Mutating a minibinder against a class II bacteriocin

The target is a class II bacteriocin with a double-glycine leader peptide, from the Terrabacteria group.

Target sequence: MKAGYLVGKWIEKKLKSMGQNAIVTFLAKSVGKTVAKKIVSKVVAVGATAAAGYVASLLGASGSIAGPIGTIIGGATGWL

Starting binder: MSEEEKEEDEELVKELDRELEEMTKTLKRLKERLEEAAERAKGSGGEETEEEIEALLAAIASTAQEIALLQAIKEHQKEES

A model of the two together, with the target as the first chain:
Amino acid sequence: MKAGYLVGKWIEKKLKSMGQNAIVTFLAKSVGKTVAKKIVSKVVAVGATAAAGYVASLLGASGSIAGPIGTIIGGATGWL
Amino acid sequence: MSEEEKEEDEELVKELDRELEEMTKTLKRLKERLEEAAERAKGSGGEETEEEIEALLAAIASTAQEIALLQAIKEHQKEES
Repeated sequence: MKAGYLVGKWIEKKLKSMGQNAIVTFLAKSVGKTVAKKIVSKVVAVGATAAAGYVASLLGASGSIAGPIGTIIGGATGWL
Repeated sequence: MSEEEKEEDEELVKELDRELEEMTKTLKRLKERLEEAAERAKGSGGEETEEEIEALLAAIASTAQEIALLQAIKEHQKEES
């Protein structure tokens, strides 16, 4: 959850100086274009605080063993 | 850019550094737990151990992905500072 919030906060800040497409292009280098679009769209729609859980869940789902196990662990282990 | 915005930028980088440090420690602990689970699988094996290993692999992958993304964001933020 902290990681998702920090990503969202950074996105909110960069929206003031970069276009939404430029932010997606940057993030796509790390997470892929589809995931990057989802993250940025969510942060734009609801803001960093409200998007934090969605972003964290999406990052967990993009791992190699996503799905039910990834969802449970992403929610529980974000504190480790 | 106002001085408040510069201070917020510096705090963001500090928060990113702190979170990356904590996540790196978490990743190390997950790897240690994975090694322990693998040793147990040699001895007794079973559904409980296999489920634990898969959960640890998922957590490691998720944590590593988040670390990589936060590192990229931090580097971008430093270039603009």

Every structure and binding outcome described here is a computational prediction, not a measurement.

Q: Is predicted binding preserved when the starting binder takes on L12F/E36I/H76D?

A: Preserved and improved. On the binder's first helix, L12 touches only target W10, while the larger F12 also reaches L6 and K9. On its second helix, D76 keeps the histidine's contacts with target W10 and F26, adding a hydrogen bond to W10 and a salt bridge to K14. I36 stays clear of the target. The ring or the charge could explain the gain. This variant becomes the reference, the design that later mutations build on.

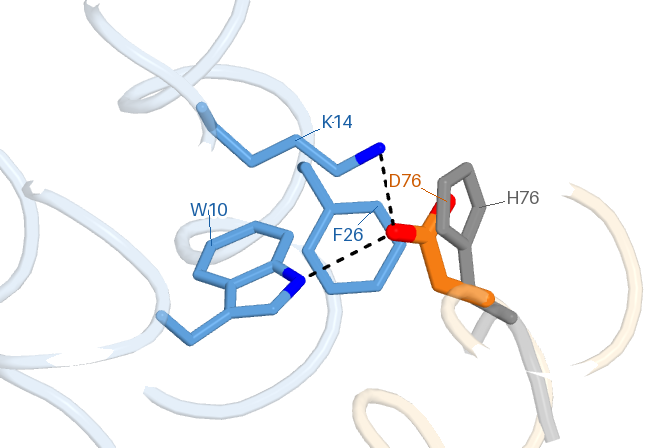
H76D beside target W10, K14 and F26, with the old binder overlaid on the new pose: old side chain gray, new one orange, target residues blue. Here and below, any dashes link polar atoms that lie close in one sampled model; a bond that most other predictions lack is treated as absent in the text.

Q: Is the M23L/E66T variant predicted to bind more tightly than the reference?

A: Yes, far more tightly. L23 gives up methionine's faint contact with target A3. On the second helix, E66 rests against target L59, whereas T66 only grazes A3 and L59. The binder shifts, bringing its E19 against A3. Removing a charge from a greasy patch may help, though the contacts hardly explain so large a gain. Both mutations join the reference.

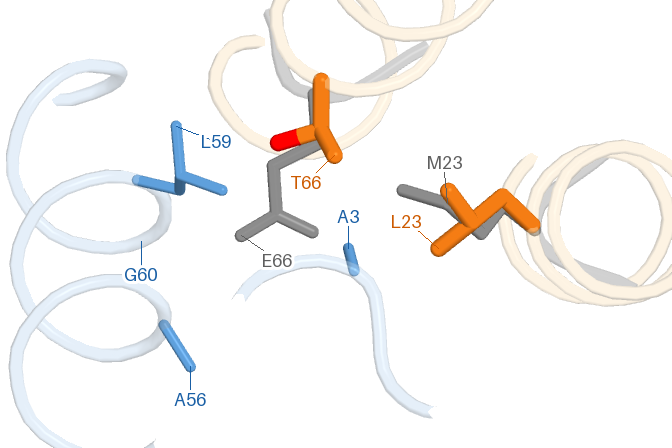
E66T and M23L with target A3, A56, L59 and G60.

Q: Would F12L/E54D/A72I make binding weaker or stronger?

A: Weaker, the prediction says. L12 only skims target L6, K9 and W10, where phenylalanine sits snugly, and the pose moves. I72 meets target F26 as alanine does, and position 54 stays out of contact. Losing the ring is the likeliest cause.

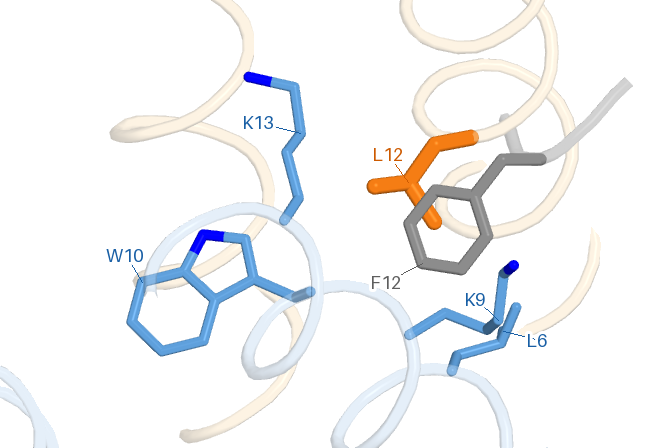
F12L with target L6, K9, W10 and K13.

Q: Is F12Y/K31Q predicted to be a stronger binder?

A: No, it binds about as well. Y12 stays against target L6 and hydrogen-bonds to its backbone, perhaps offsetting lost contact with K9 and W10. Binder position 31 has no lasting contact either way. The reference stands.

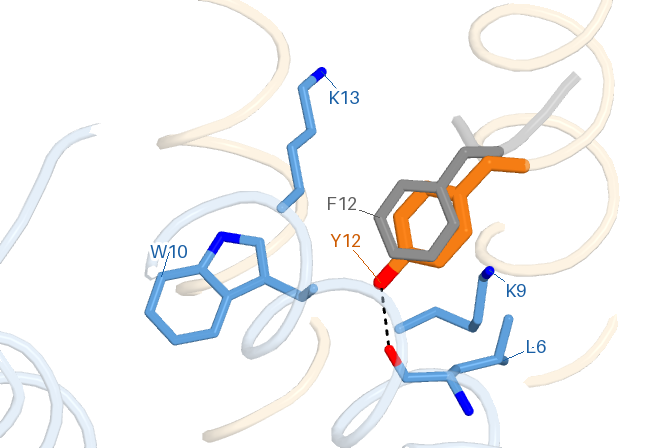
F12Y with target L6, K9, W10 and K13.

Q: Is modelled binding preserved in Q65K/T66F?

A: No, it's reduced. Binder Q65 lies against target S30 and V31, hydrogen-bonding to the S30 backbone and to target S62. Of these partners, lysine keeps only S62. F66 gains packing with target A3, A56 and L59, but the pose shifts, and the extra hydrophobic contact apparently does not compensate.

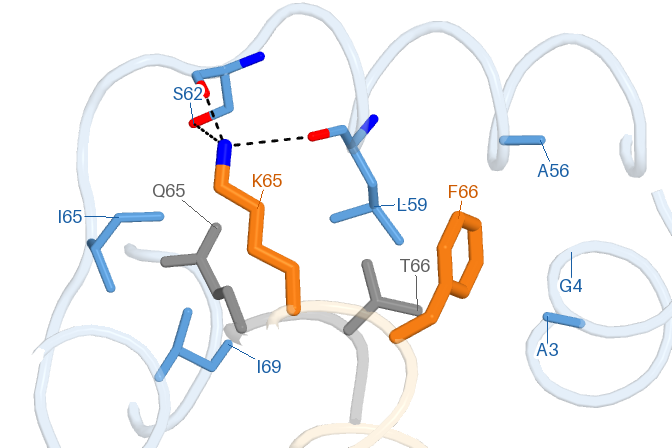
Q65K and T66F among target residues including A3, A56, L59 and S62.

Q: Should we expect L16W/L27Y/E80Q to bind more tightly than the reference?

A: No, much less tightly. W16 extends leucine's contact with target L6 to V7 and W10, Y27 makes no lasting contact, and Q80 loses the salt bridge to target K14. Meanwhile, binder L69, A72 and I73 each lose a hydrophobic partner, suggesting that the bulky tryptophan crowds the second helix away.

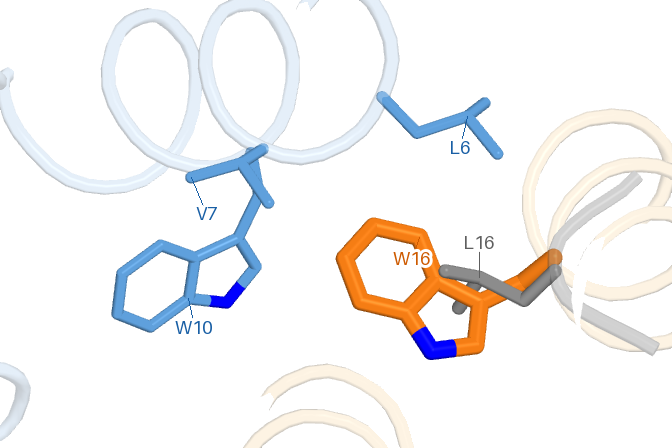
L16W with target L6, V7 and W10.

Q: Would K31V/L57E/S62L bind more weakly or more strongly in the model?

A: More weakly. Binder positions 31 and 57 have no stable target contact before or after. Binder L62 keeps serine's contact with target G60 and adds target I73 as the pose shifts. These contacts do not account for the decline.

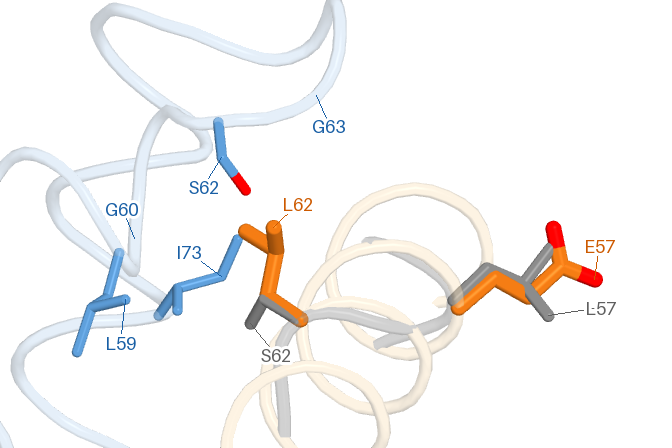
S62L and L57E near target L59, G60, S62, G63 and I73, with the old binder overlaid on the new pose.

Q: Is K31F/E80Q a stronger binder by prediction?

A: No, it's about equal, so neither mutation is kept. In a shifted pose, F31 reaches target L80, which lysine does not, while Q80 again gives up the salt bridge to target K14. Either that bridge matters little or the new contact offsets its loss.

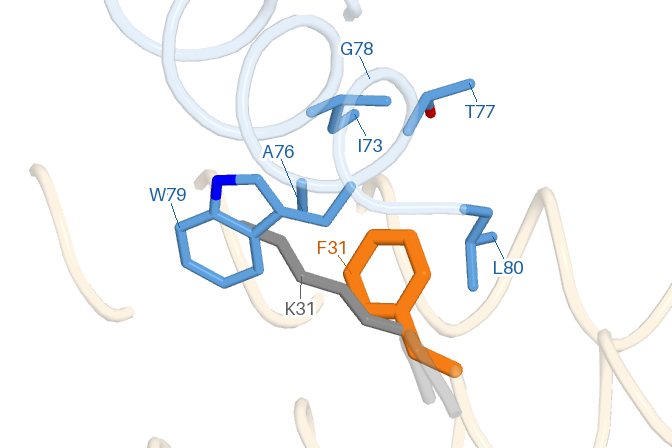
K31F near target I73 and A76 through L80.

Q: Does predicted binding survive F12Q/K31A/L70F?

A: No, it falls sharply, and the model cannot place the binder reliably. Polar glutamine replaces the ring covering target L6, K9 and W10, and phenylalanine adds bulk where L70 brushes target A3 and V7. Either could be responsible; A31, replacing a residue outside the interface, seems less likely.

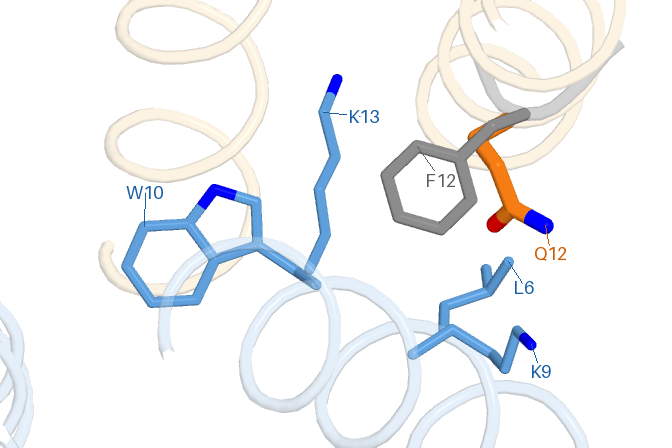
F12Q with target L6, K9, W10 and K13.

Q: Does L34R/E54M/A72Q bind more tightly than the reference in the model?

A: No, just as tightly. Q72 keeps alanine's contact with target F26 and adds hydrogen bonds to its backbone and to S30. M54 picks up target I73 in the shifted pose, while R34 stays away. The new bonds may merely replace bonds to water. The reference is unchanged.

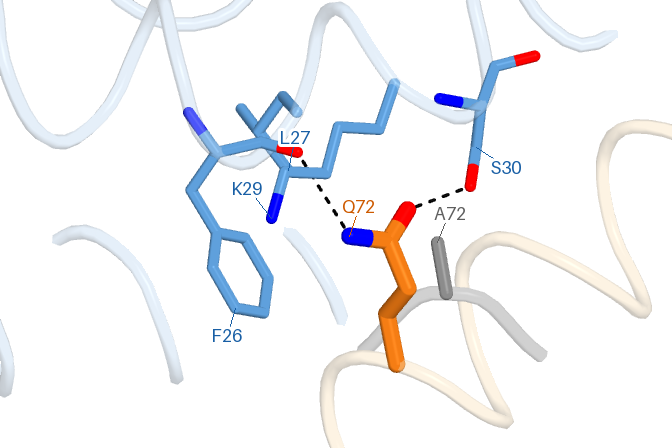
A72Q with target F26, L27, K29 and S30.

Q: Would D9I be predicted to weaken binding or strengthen it?

A: Strengthen it. Early in the first helix, D9 forms a salt bridge with target K13, a residue that I9 scarcely touches. The contacts don't explain the gain, although exposed salt bridges are often worth little and isoleucine suits a helix better than aspartate. D9I joins the reference.

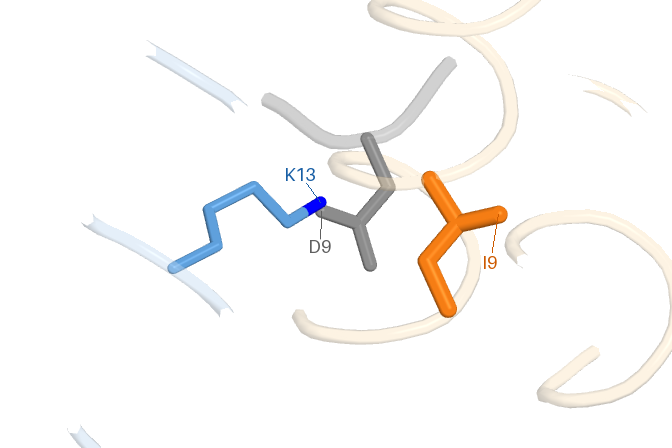
D9I with target K13.

Q: Is L16K expected to be a stronger binder?

A: No, it's far weaker, with no trustworthy pose. Binder L16 normally rests on target L6, and a charged lysine is probably costly to bury there. As a lone mutation, this ties the loss directly to position 16.

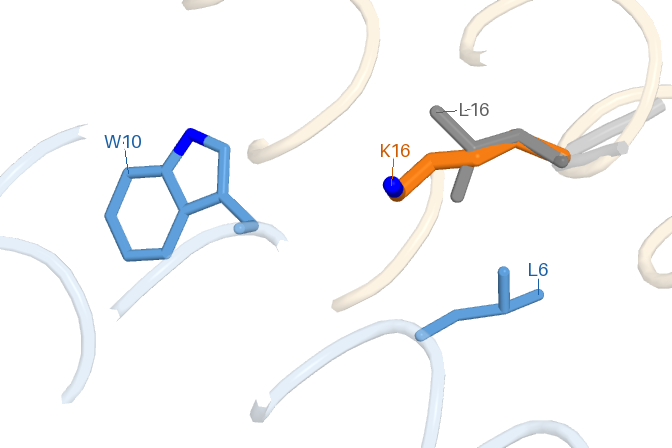
L16K overlaid on the earlier design's pose, with target L6 and W10.

Q: Is predicted binding preserved in F12I/L16D/L57V?

A: No, it's greatly reduced, and the pose is again uncertain. I12 removes the ring from target L6, K9 and W10, D16 puts a charge where leucine meets L6, and V57 trims a residue that only grazes target I65. Given L16K, the aspartate alone might suffice.

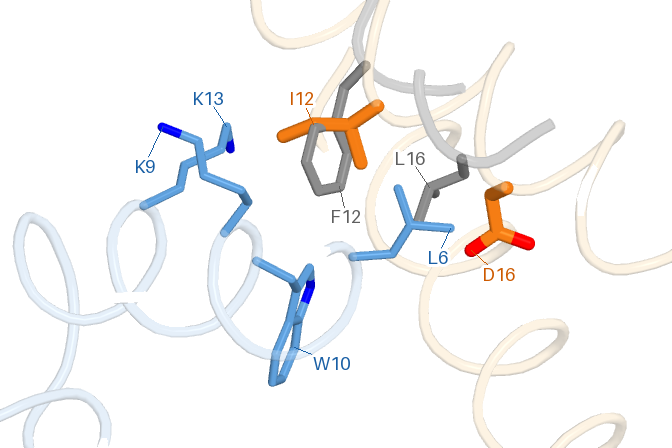
F12I and L16D with target L6, K9, W10 and K13.

Q: Is L16F/L70F predicted to bind more tightly than the reference?

A: No, far less tightly. F16 still meets target L6, and F70 extends leucine's contact with A3 to L6 and V7. But the binder shifts: its E19 loses both packing and a backbone hydrogen bond with target A3, and its R18 approaches the like-charged target K2. Two rings may be more than this space can hold.

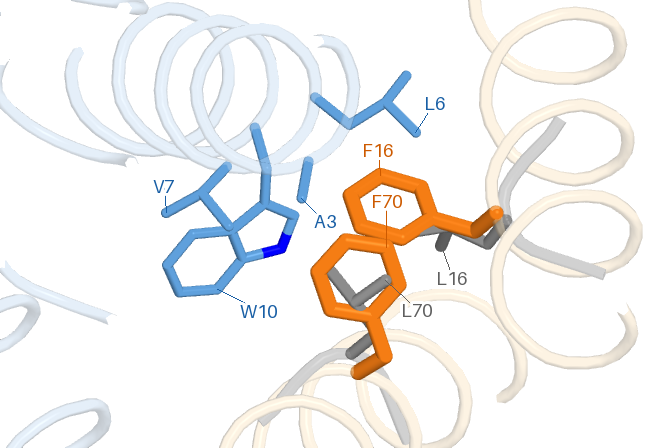
L70F and L16F with target A3, L6, V7 and W10, the old binder overlaid on the new pose.

Q: Would the modelled binding of F12K/Q77I be weaker or stronger?

A: Much weaker. K12 holds none of phenylalanine's contacts with target L6, K9 and W10, perhaps repelled by the target's lysines. On the second helix, I77 still touches target W10 but cannot make glutamine's hydrogen bond to K13. The pose shifts, and both mutations may contribute.

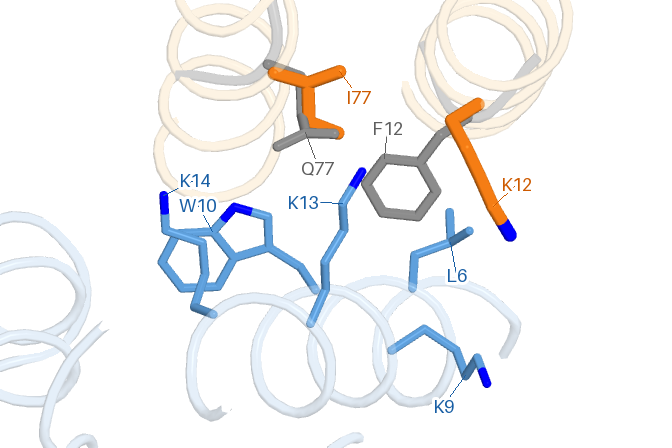
F12K and Q77I with target L6, K9, W10, K13 and K14.

Q: Is F12Y/A38Q/L69Y computed to be a stronger binder?

A: No, it's a much weaker one. Y12 behaves as it did when tolerated earlier, and position 38 is away from the target, so suspicion falls on L69Y. Leucine nestles against target V7, L27 and S30; the larger tyrosine meets V31 and L59 instead, and the binder is displaced.

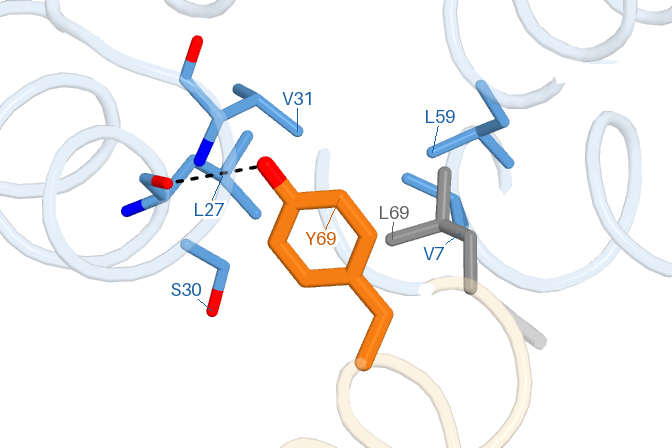
L69Y with target V7, L27, S30, V31 and L59.

Q: Is predicted binding preserved with F12Q/L16F/Q65R?

A: No, it drops steeply. Q12 leaves target L6, K9 and W10 and merely brushes K13, while F16 stays on L6. R65 loses glutamine's hydrogen bonds to target S30, S62 and G63. The pose shifts, and any of the three mutations could be to blame.

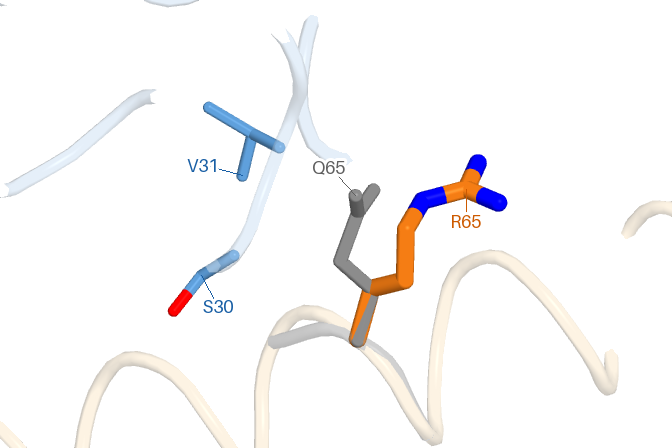
Q65R with target S30 and V31, the old binder overlaid on the new pose.

The best design overall carries D9I/L12F/M23L/E36I/E66T/H76D. It is predicted to bind far better than the starting binder, with a confidently modelled interface.

Final binder: MSEEEKEEIEEFVKELDRELEELTKTLKRLKERLEIAAERAKGSGGEETEEEIEALLAAIASTAQTIALLQAIKEDQKEES

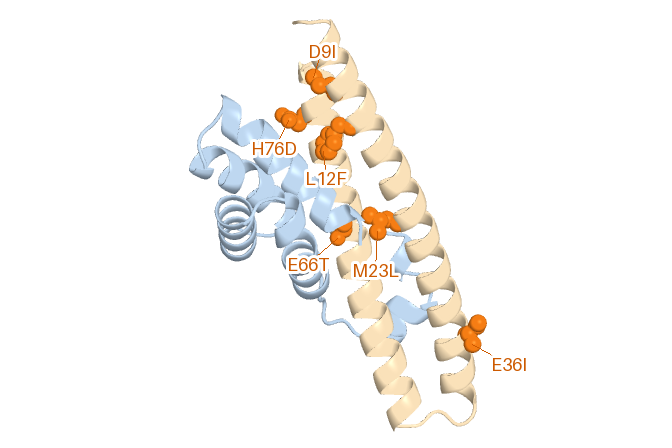
The final complex, with the target pale blue, the binder pale orange and side chains that differ from the start as orange spheres.

So what does this target want? On the binder's first helix, the predictions favor an aromatic ring at 12, phenylalanine or tyrosine, and leucine at 16, both against target L6, with E19 beside target K2 and A3. Isoleucine beats aspartate at 9.

On the second helix, they favor aliphatic L69, L70 and I73 against the surface formed by target A3, V7, W10, F26 and L27. Polar partners flank that core: binder Q65 for target S30, S62 and G63, and binder D76 and Q77 for target W10, K13 and K14. Binder E80 may be dispensable, and 72 tolerates alanine or glutamine. The biggest gain comes with L23 and T66 together, and their shares are unknown.

The predictions argue against charge at binder position 16 and, on evidence from combined mutations, against non-aromatic residues at 12, long cationic side chains at 65 and aromatic bulk at 16, 69 or 70. Extra contacts appear to be worth little when they cost the binder its existing fit.